The target was a cathepsin propeptide inhibitor domain-containing protein from Tenebrionidae.

Target sequence: MDQPVALTEEYIEEKWNEFKEKFRKNYADEEEENYRKGLFITSLKMVEDHNEKYENGLVNYKMGINQYADYSKDEMPSRR

Starting nanobody, numbered sequentially: EVQLVESGGGLVQAGGSLRLSCVASGIILKGLVLAWYRQPPGNERDWVATIMGSSTYYADSVKGRFTVSRDNAKNTLYLQMNSLEPEDTATYYCWDITNNIWGQGTLVTVSS

This is the structural model for those sequences.
């Protein structure tokens, strides 16, 4: 079983576009989209780090990207 | 032996400015996804800014005041912090998101 996924720009862009399409994200303007993309990158990294632990036997379940991946910690589950 | 070493932290008055540096050794920063995080006293690490390619992304609390940049020739990531406020007091970490490598942190204290 090979190495964990490196979060390259190409990989992140692919996952970002998949996320927006899957969860039908419509942002008001470029400023909001950029803010949300920054948050998404953080969430993606957390998911990938967790799933690396799963592959190494350190946790017993995998995580996925859900509709809240572009939310800040303080916004979960409500927006502020 | 990859290392990220932050520097530039210190004590600064509110309204002041600081520039943090994150110098990499053993790895080339060009092409990597890089971020700054901060950990306020008694709190968890919070995202501050990310640079990916030519794009930059900022937490709402620092937008307009902080600027992240990268100098590929010096293999260094920067955070320019302007209009500092006491709530910006934290240990600031650089993070190579692509390879999951953290620096050791540099303390910034903003006095009122």
């Amino acid at each position: 079983m090979d190495q964990p996924v490196a979060l390259t720009e190409e990989y992140i862009e692919e996952k970002w576009n998949e996320f927006k399409e899957k969860f039908r994200k419509n942002y008001a303007d470029e400023e909001e989209e950029n803010y949300r993309k920054g948050l998404f990158i953080t969430s993606l990294k957390m998911v990938e780090d967790h799933n690396e632990k799963y592959e190494n036997g350190l946790v017993n379940y995998k995580m996925g990207i859900n509709q809240y991946a572009d939310y800040s910690k303080d916004e979960m589950p409500s927006r502020r | 032996e990859v290392q990220l070493v932050e520097s530039g932290g210190g004590l600064v008055q509110a309204g002041g400015s600081l520039r943090l540096s994150c110098v990499a050794s053993g790895i080339i920063l060009k092409g990597l996804v890089l971020a700054w995080y901060r950990q306020p006293p008694g709190n968890e690490r919070d995202w501050v800014a990310t640079i990916m390619g030519s794009s930059t992304y900022y937490a709402d609390s620092v937008k307009g005041r902080f600027t992240v940049s990268r100098d590929n020739a010096k293999n260094t990531l920067y955070l320019q912090m302007n209009s500092l406020e006491p709530e910006d007091t934290a240990t600031y970490y650089c993070w190579d998101i692509t390879n999951n490598i953290w620096g050791q942190g540099t303390l910034v204290t903003v006095s009122s």

No binding was measured; all structures and outcomes below were computed.

## Trial 1: position 52

The binder was changed from M to R at position 52, in CDR2, where methionine lay against target E9, I12, E13 and I41. Once arginine was in the sequence, predicted affinity was far lower. No reliable complex emerged. Despite the nearby glutamates, a charged group probably suited the two isoleucines poorly.

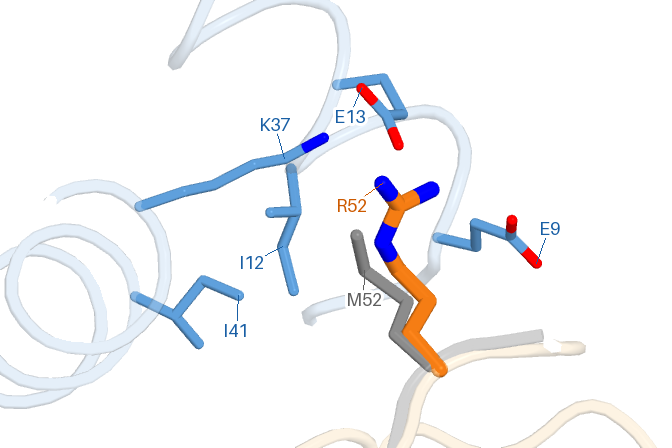
M to R at position 52 near target E9, I12, E13 and I41, overlaid on the earlier pose (old side chain gray, new orange, target residues blue). Only one of the repeated predictions is pictured each time, with dashes for its possible hydrogen bonds; the text follows the consensus of the predictions, so the two can differ.

## Trial 2: position 53

The change was G to P at position 53, where the CDR2 glycine grazed target E9. In the model, the mutant looked no better or worse. Proline rested against E9, which also gained hydrogen bonds from binder S54. However, binder M52 lost target E13 and I41, and binder K63 lost its salt bridge to target E31, possibly cancelling the gains.

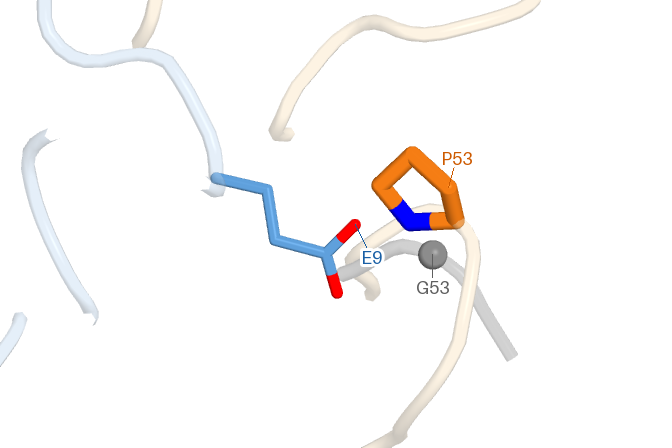
G to P at position 53, with target E9.

## Trial 3: position 52

M to L at position 52 replaced the methionine touching target E9, I12, E13 and I41. The predicted consequence for complex formation was a large loss. Leucine reached only E9 and I12. Methionine's longer, flexible chain may have fitted better, although trial 2 had shed the same contacts without a net penalty.

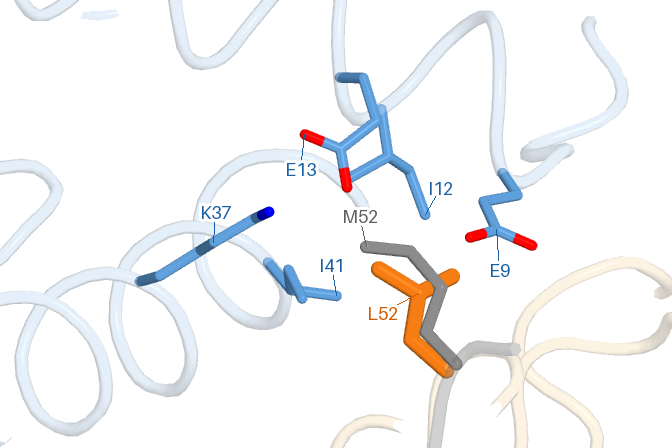
M to L at position 52, with target E9, I12, E13 and I41.

## Trial 4: positions 53 and 59

G to L at position 53 was paired with A to Y at position 59, both in CDR2. The old residues had only brushed target E9 and Y35, respectively. The pair strengthened predicted binding and became the running best.

The L53 backbone hydrogen-bonded to E9, Y59 lay against target L39, and binder W47 gained target T42, while binder M52 lost target E13 and I41. The aromatic ring plausibly covered hydrophobic surface beyond alanine's reach, but this trial could not separate the two changes.

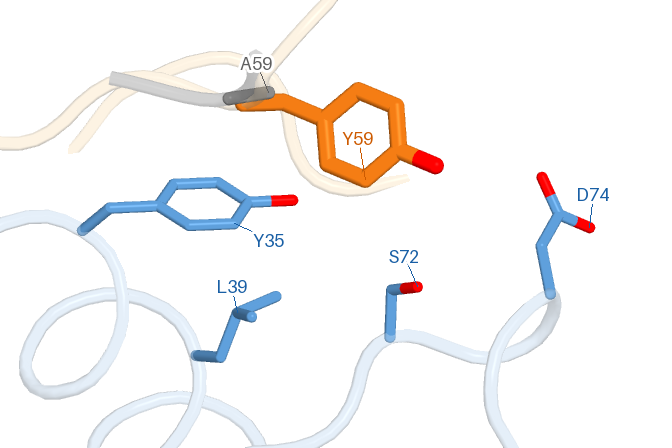
A to Y at position 59, with target Y35, L39, S72 and D74.

## Trial 5: positions 58 and 100

Y to W at position 58 accompanied N to P at position 100, in CDR3. The tyrosine had skimmed target Y35, and the asparagine had rested on target K45. In this variant, the modelled interaction was strongly disfavoured. Its placement was uncertain; either the larger ring or proline's backbone constraint could have been responsible.

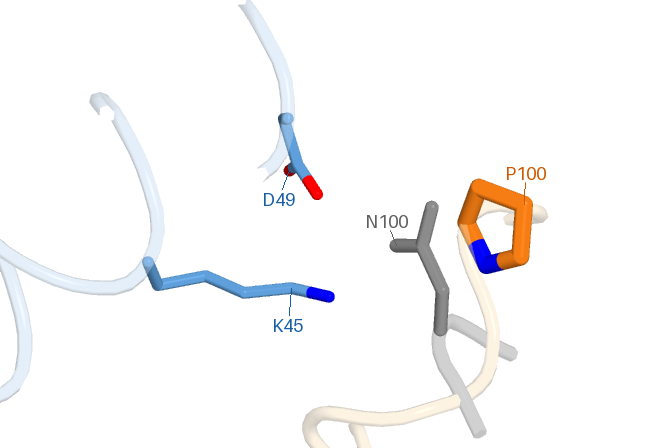
N to P at position 100, overlaid on the earlier pose, with target K45 and D49.

## Trial 6: positions 53 and 58

L to N at position 53 came with Y to S at position 58. The leucine's backbone had bonded to target E9, and the tyrosine had grazed target Y35. Predicted affinity was greatly reduced. Both contacts persisted, while target T42 exchanged packing with binder W47 for a hydrogen bond with binder Y37. These small shifts did not readily explain the drop.

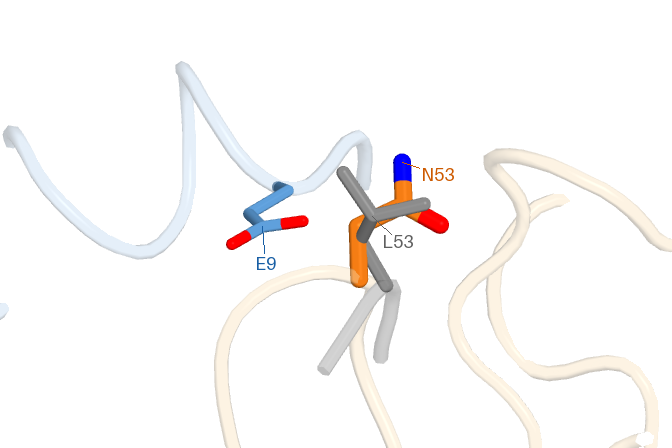
L to N at position 53, with target E9.

## Trial 7: positions 56 and 57

The changes were T to L at position 56 and Y to W at position 57, in CDR2. The threonine had made a backbone hydrogen bond to target N34, and the tyrosine had covered N34, K37, G38 and I41. With both in place, expected affinity was much lower. No dependable pose was found, perhaps because the larger side chains crowded the target helix.

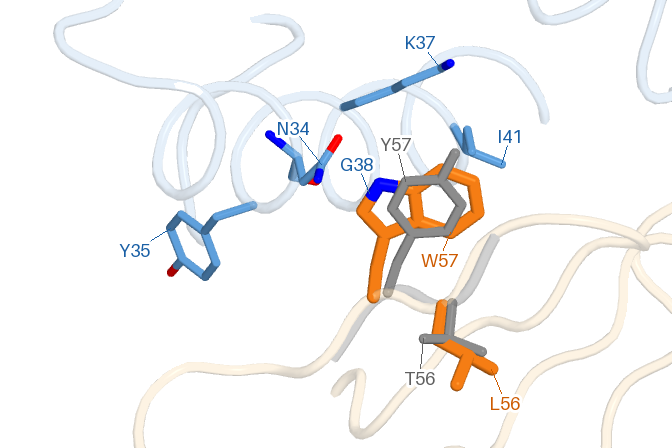
T to L at position 56 and Y to W at position 57, with target N34, K37, G38 and I41.

## Trial 8: position 59

Y to A at position 59 removed the ring lying on target L39. The modelled mutant looked like a large step backward. Alanine merely brushed target Y35, and target T42 again traded binder W47 for Y37. With L53 still present, this pointed to the tyrosine as the source of the gain in trial 4.

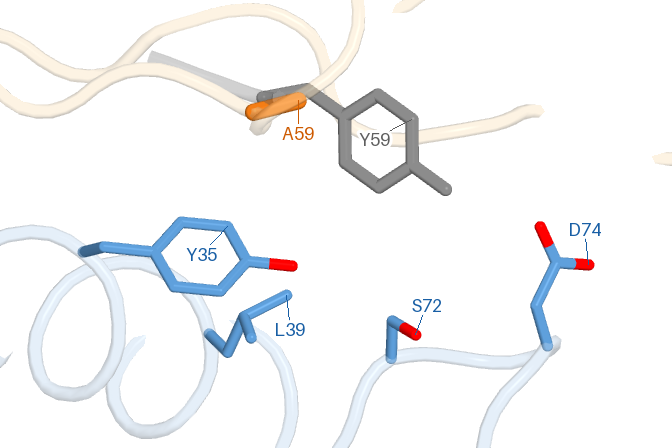
Y to A at position 59, with target Y35, L39, S72 and D74.

## Trial 9: position 52

M to H at position 52 replaced a side chain now touching target E9 and I12. The computed effect on complex formation was a large loss. The binder had no well-defined pose. A rigid, polar ring was probably a poor substitute for a flexible hydrophobic chain.

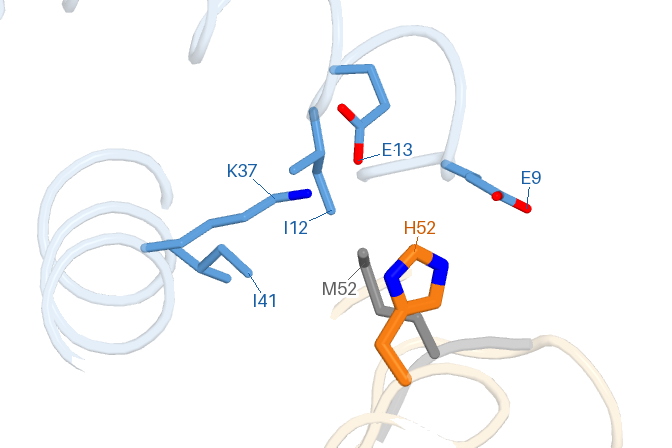
M to H at position 52, with target E9, I12, E13 and I41.

## Trial 10: positions 57 and 98

Y to D at position 57 was combined with T to K at position 98, in CDR3. The tyrosine had spanned target N34, K37, G38 and I41; the threonine had touched target L7 and T8 and hydrogen-bonded to the L7 backbone. Together they sharply weakened predicted binding. No reliable complex remained, and losing either the ring or the hydroxyl might have sufficed.

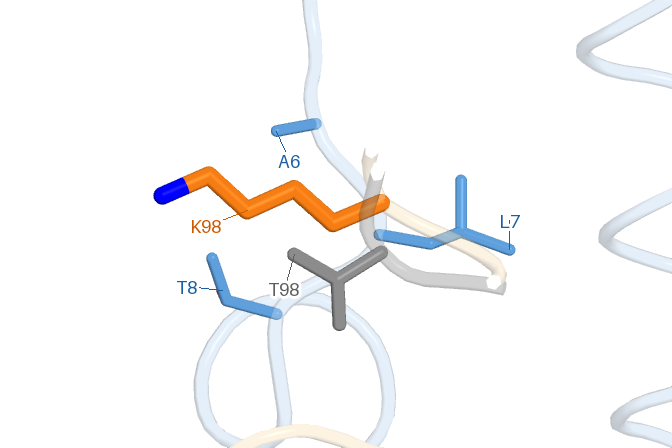
T to K at position 98, overlaid on the earlier pose, with target A6, L7 and T8.

## Trial 11: positions 53 and 100

L to N at position 53 was paired with N to D at position 100. The old residues had contacted target E9, through the backbone, and K45, respectively. The predicted interaction was essentially unaffected, and the running best stood.

N53 added a hydrogen bond to E9. D100 formed a salt bridge with K45 but sat near target D49, where repulsion may have offset it. The tolerance of N53 here cast suspicion on S58 in trial 6.

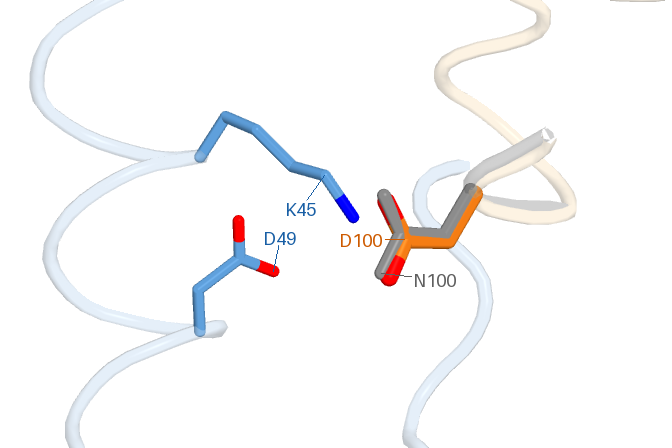
N to D at position 100, with target K45 and D49.

## Trial 12: positions 56 and 100

T to L at position 56 came with N to I at position 100, replacing residues that contacted target N34 and K45, respectively. Computed affinity was greatly reduced. The model could not settle on a pose. Both changes made polar sites hydrophobic, and their effects could not be separated.

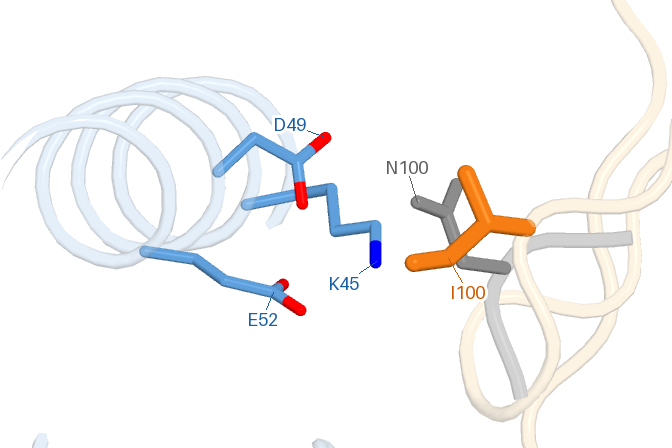
N to I at position 100, overlaid on the earlier pose, with target K45, D49 and E52.

## Trial 13: position 95

W to Q at position 95 replaced a CDR3 ring resting on target K45. With glutamine in place, predicted affinity was about the same, and the change was not kept. Glutamine only grazed K45, and binder I97 lost its backbone hydrogen bond to that residue. Neither contact appeared essential.

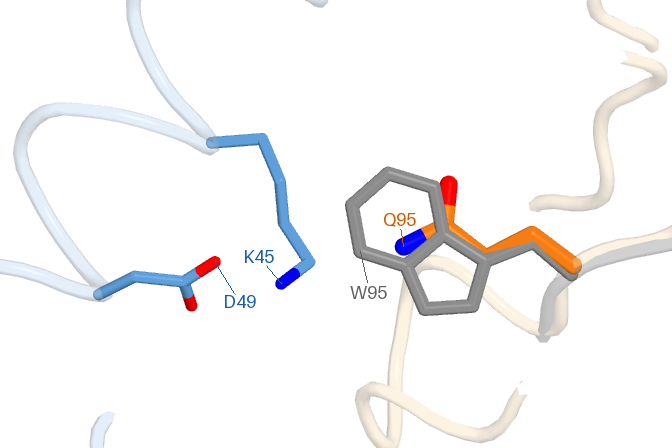
W to Q at position 95, with target K45 and D49.

## Trial 14: position 53

L to G at position 53 restored the starting residue where the backbone had hydrogen-bonded to target E9. The modelled mutant looked like an improvement and became the running best, retaining Y59. Glycine only skimmed E9, but binder M52 regained target I41. A smaller, more flexible neighbour may have let methionine settle more fully.

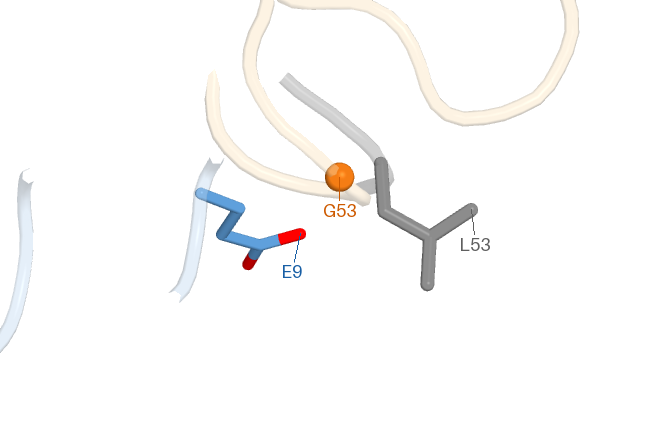
L to G at position 53, with target E9.

## Trial 15: position 59

Y to V at position 59 replaced a tyrosine now touching target L39 and S72. The predicted result for complex formation was a loss. Valine only brushed target Y35, and binder W47 lost target T42, although binder K63 gained packing against target E31. Like alanine, valine was probably too short to reach L39.

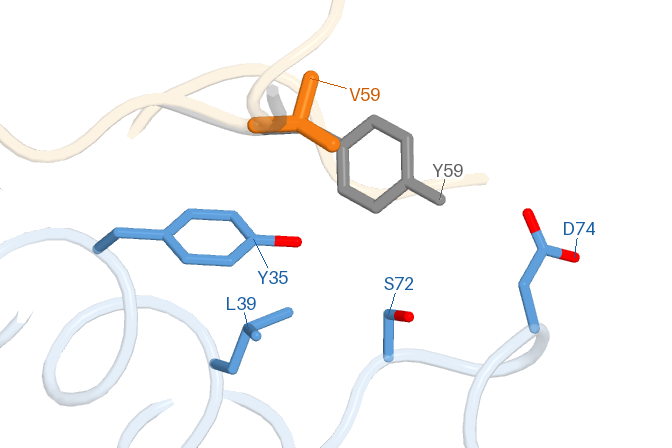
Y to V at position 59, with target Y35, L39, S72 and D74.

## Trial 16: position 100

N to V at position 100 replaced the asparagine on target K45. It greatly weakened predicted binding. Valine made only glancing contact with target D49, and binder T98 lost its backbone-to-backbone hydrogen bond with target L7. A branched hydrophobic residue probably suited this charged patch poorly and disturbed CDR3.

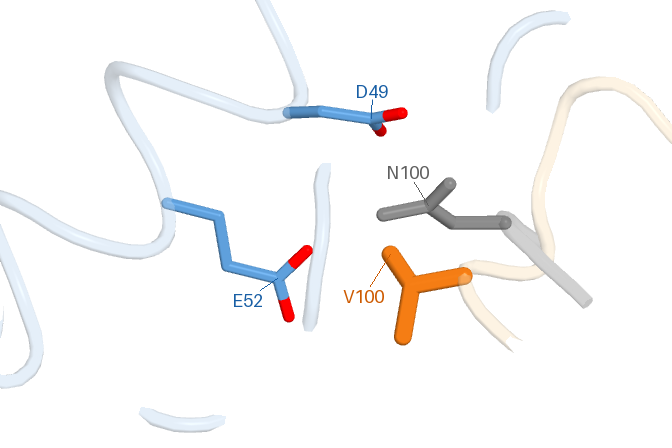
N to V at position 100, with the old binder overlaid on the new pose, near target D49 and E52.

## Trial 17: positions 33 and 58

V to H at position 33, in CDR1, accompanied Y to S at position 58. The valine had lain against target I12, and the tyrosine had grazed target Y35. The modelled interaction was strongly disfavoured. No credible pose emerged. Histidine may have fitted poorly against I12, but S58 was already suspect.

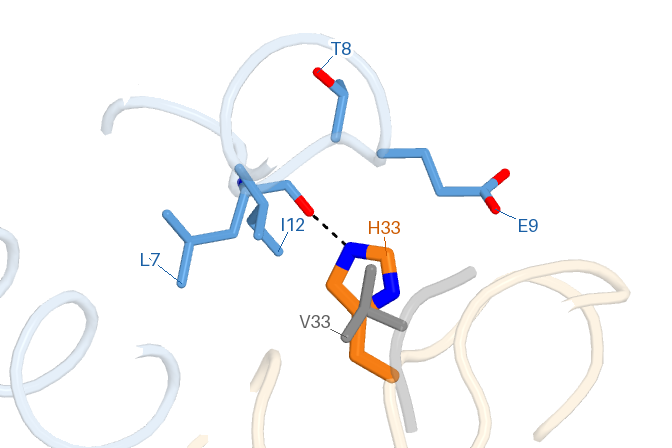
V to H at position 33, with target L7, T8, E9 and I12.

## Trial 18: positions 53 and 56

G to Y at position 53 was combined with T to P at position 56. The glycine had brushed target E9, and the threonine's backbone had bonded to target N34. Expected affinity fell steeply. Y53 lay against E9, but P56 held no stable contact, and binder W47 lost target T42. Proline may have distorted CDR2, though the added ring could also have contributed.

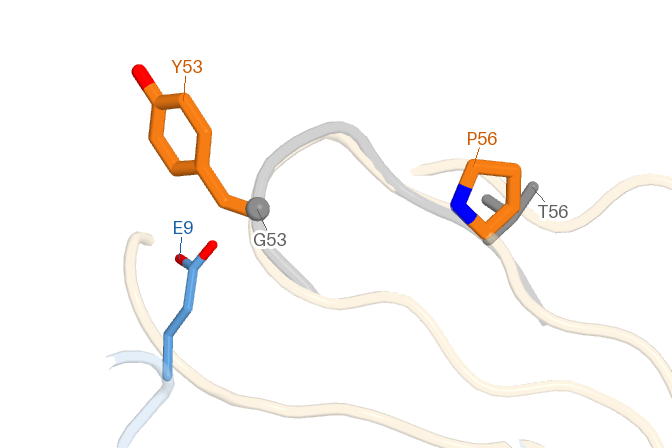
G to Y at position 53 and T to P at position 56, with target E9.

## Trial 19: position 33

V to P at position 33 replaced the valine against target I12. Once proline was present, predicted affinity was far lower. It still touched I12, but binder W47, Y57 and I97 lost packing against target T42, I41 and K45, respectively. Such scattered losses suggested that the backbone constraint had shifted the whole binder.

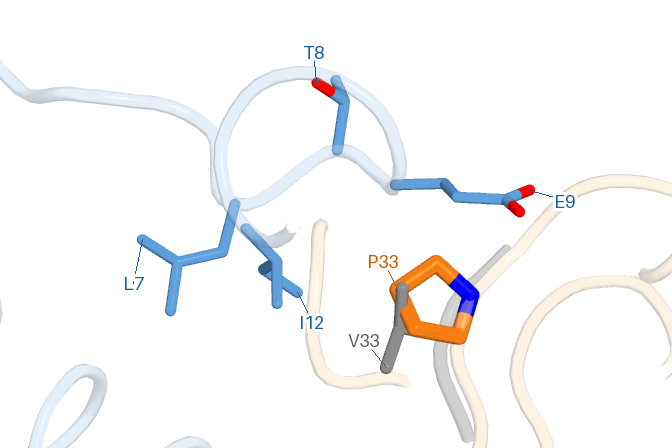
V to P at position 33, with target L7, T8, E9 and I12.

## The resulting design

The best design overall came from trial 14. It differed from the start only by A to Y at position 59, and was predicted to bind far better, with a confidently modelled interface.

Final sequence: EVQLVESGGGLVQAGGSLRLSCVASGIILKGLVLAWYRQPPGNERDWVATIMGSSTYYYDSVKGRFTVSRDNAKNTLYLQMNSLEPEDTATYYCWDITNNIWGQGTLVTVSS

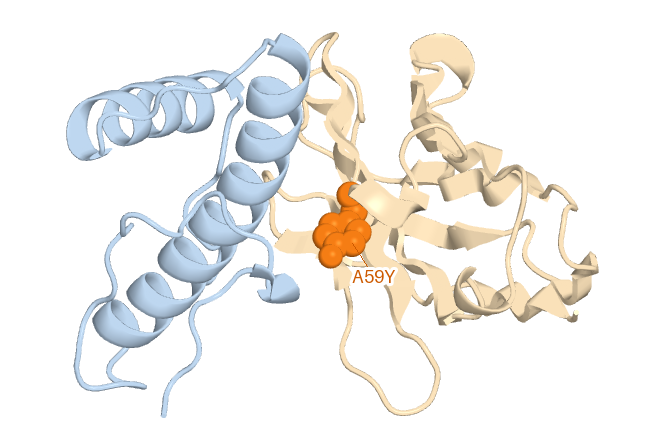
The final complex, with the target pale blue, the binder pale orange and the changed side chain as orange spheres.

## What the predictions favored

The predictions favored broad aromatic coverage of the target helix running from N34 to T42. Binder Y59 reached target L39 and S72, where alanine and valine fell short, and W47 and Y57 lay alongside. Near target I12, they favored binder V33 and a flexible, hydrophobic M52, with glycine preferred over leucine at position 53.

In CDR3, binder I97 and T98 held target L7, with T98 bonding to its backbone. Position 100, beside target K45, appeared to need a small polar side chain, whereas position 95 tolerated glutamine.

Changes to avoid were arginine, leucine or histidine at binder position 52, proline at 33, short side chains at 59 and valine at 100. Binder T56, Y57, Y58 and T98 seemed safest left alone, although each had been altered only alongside another change.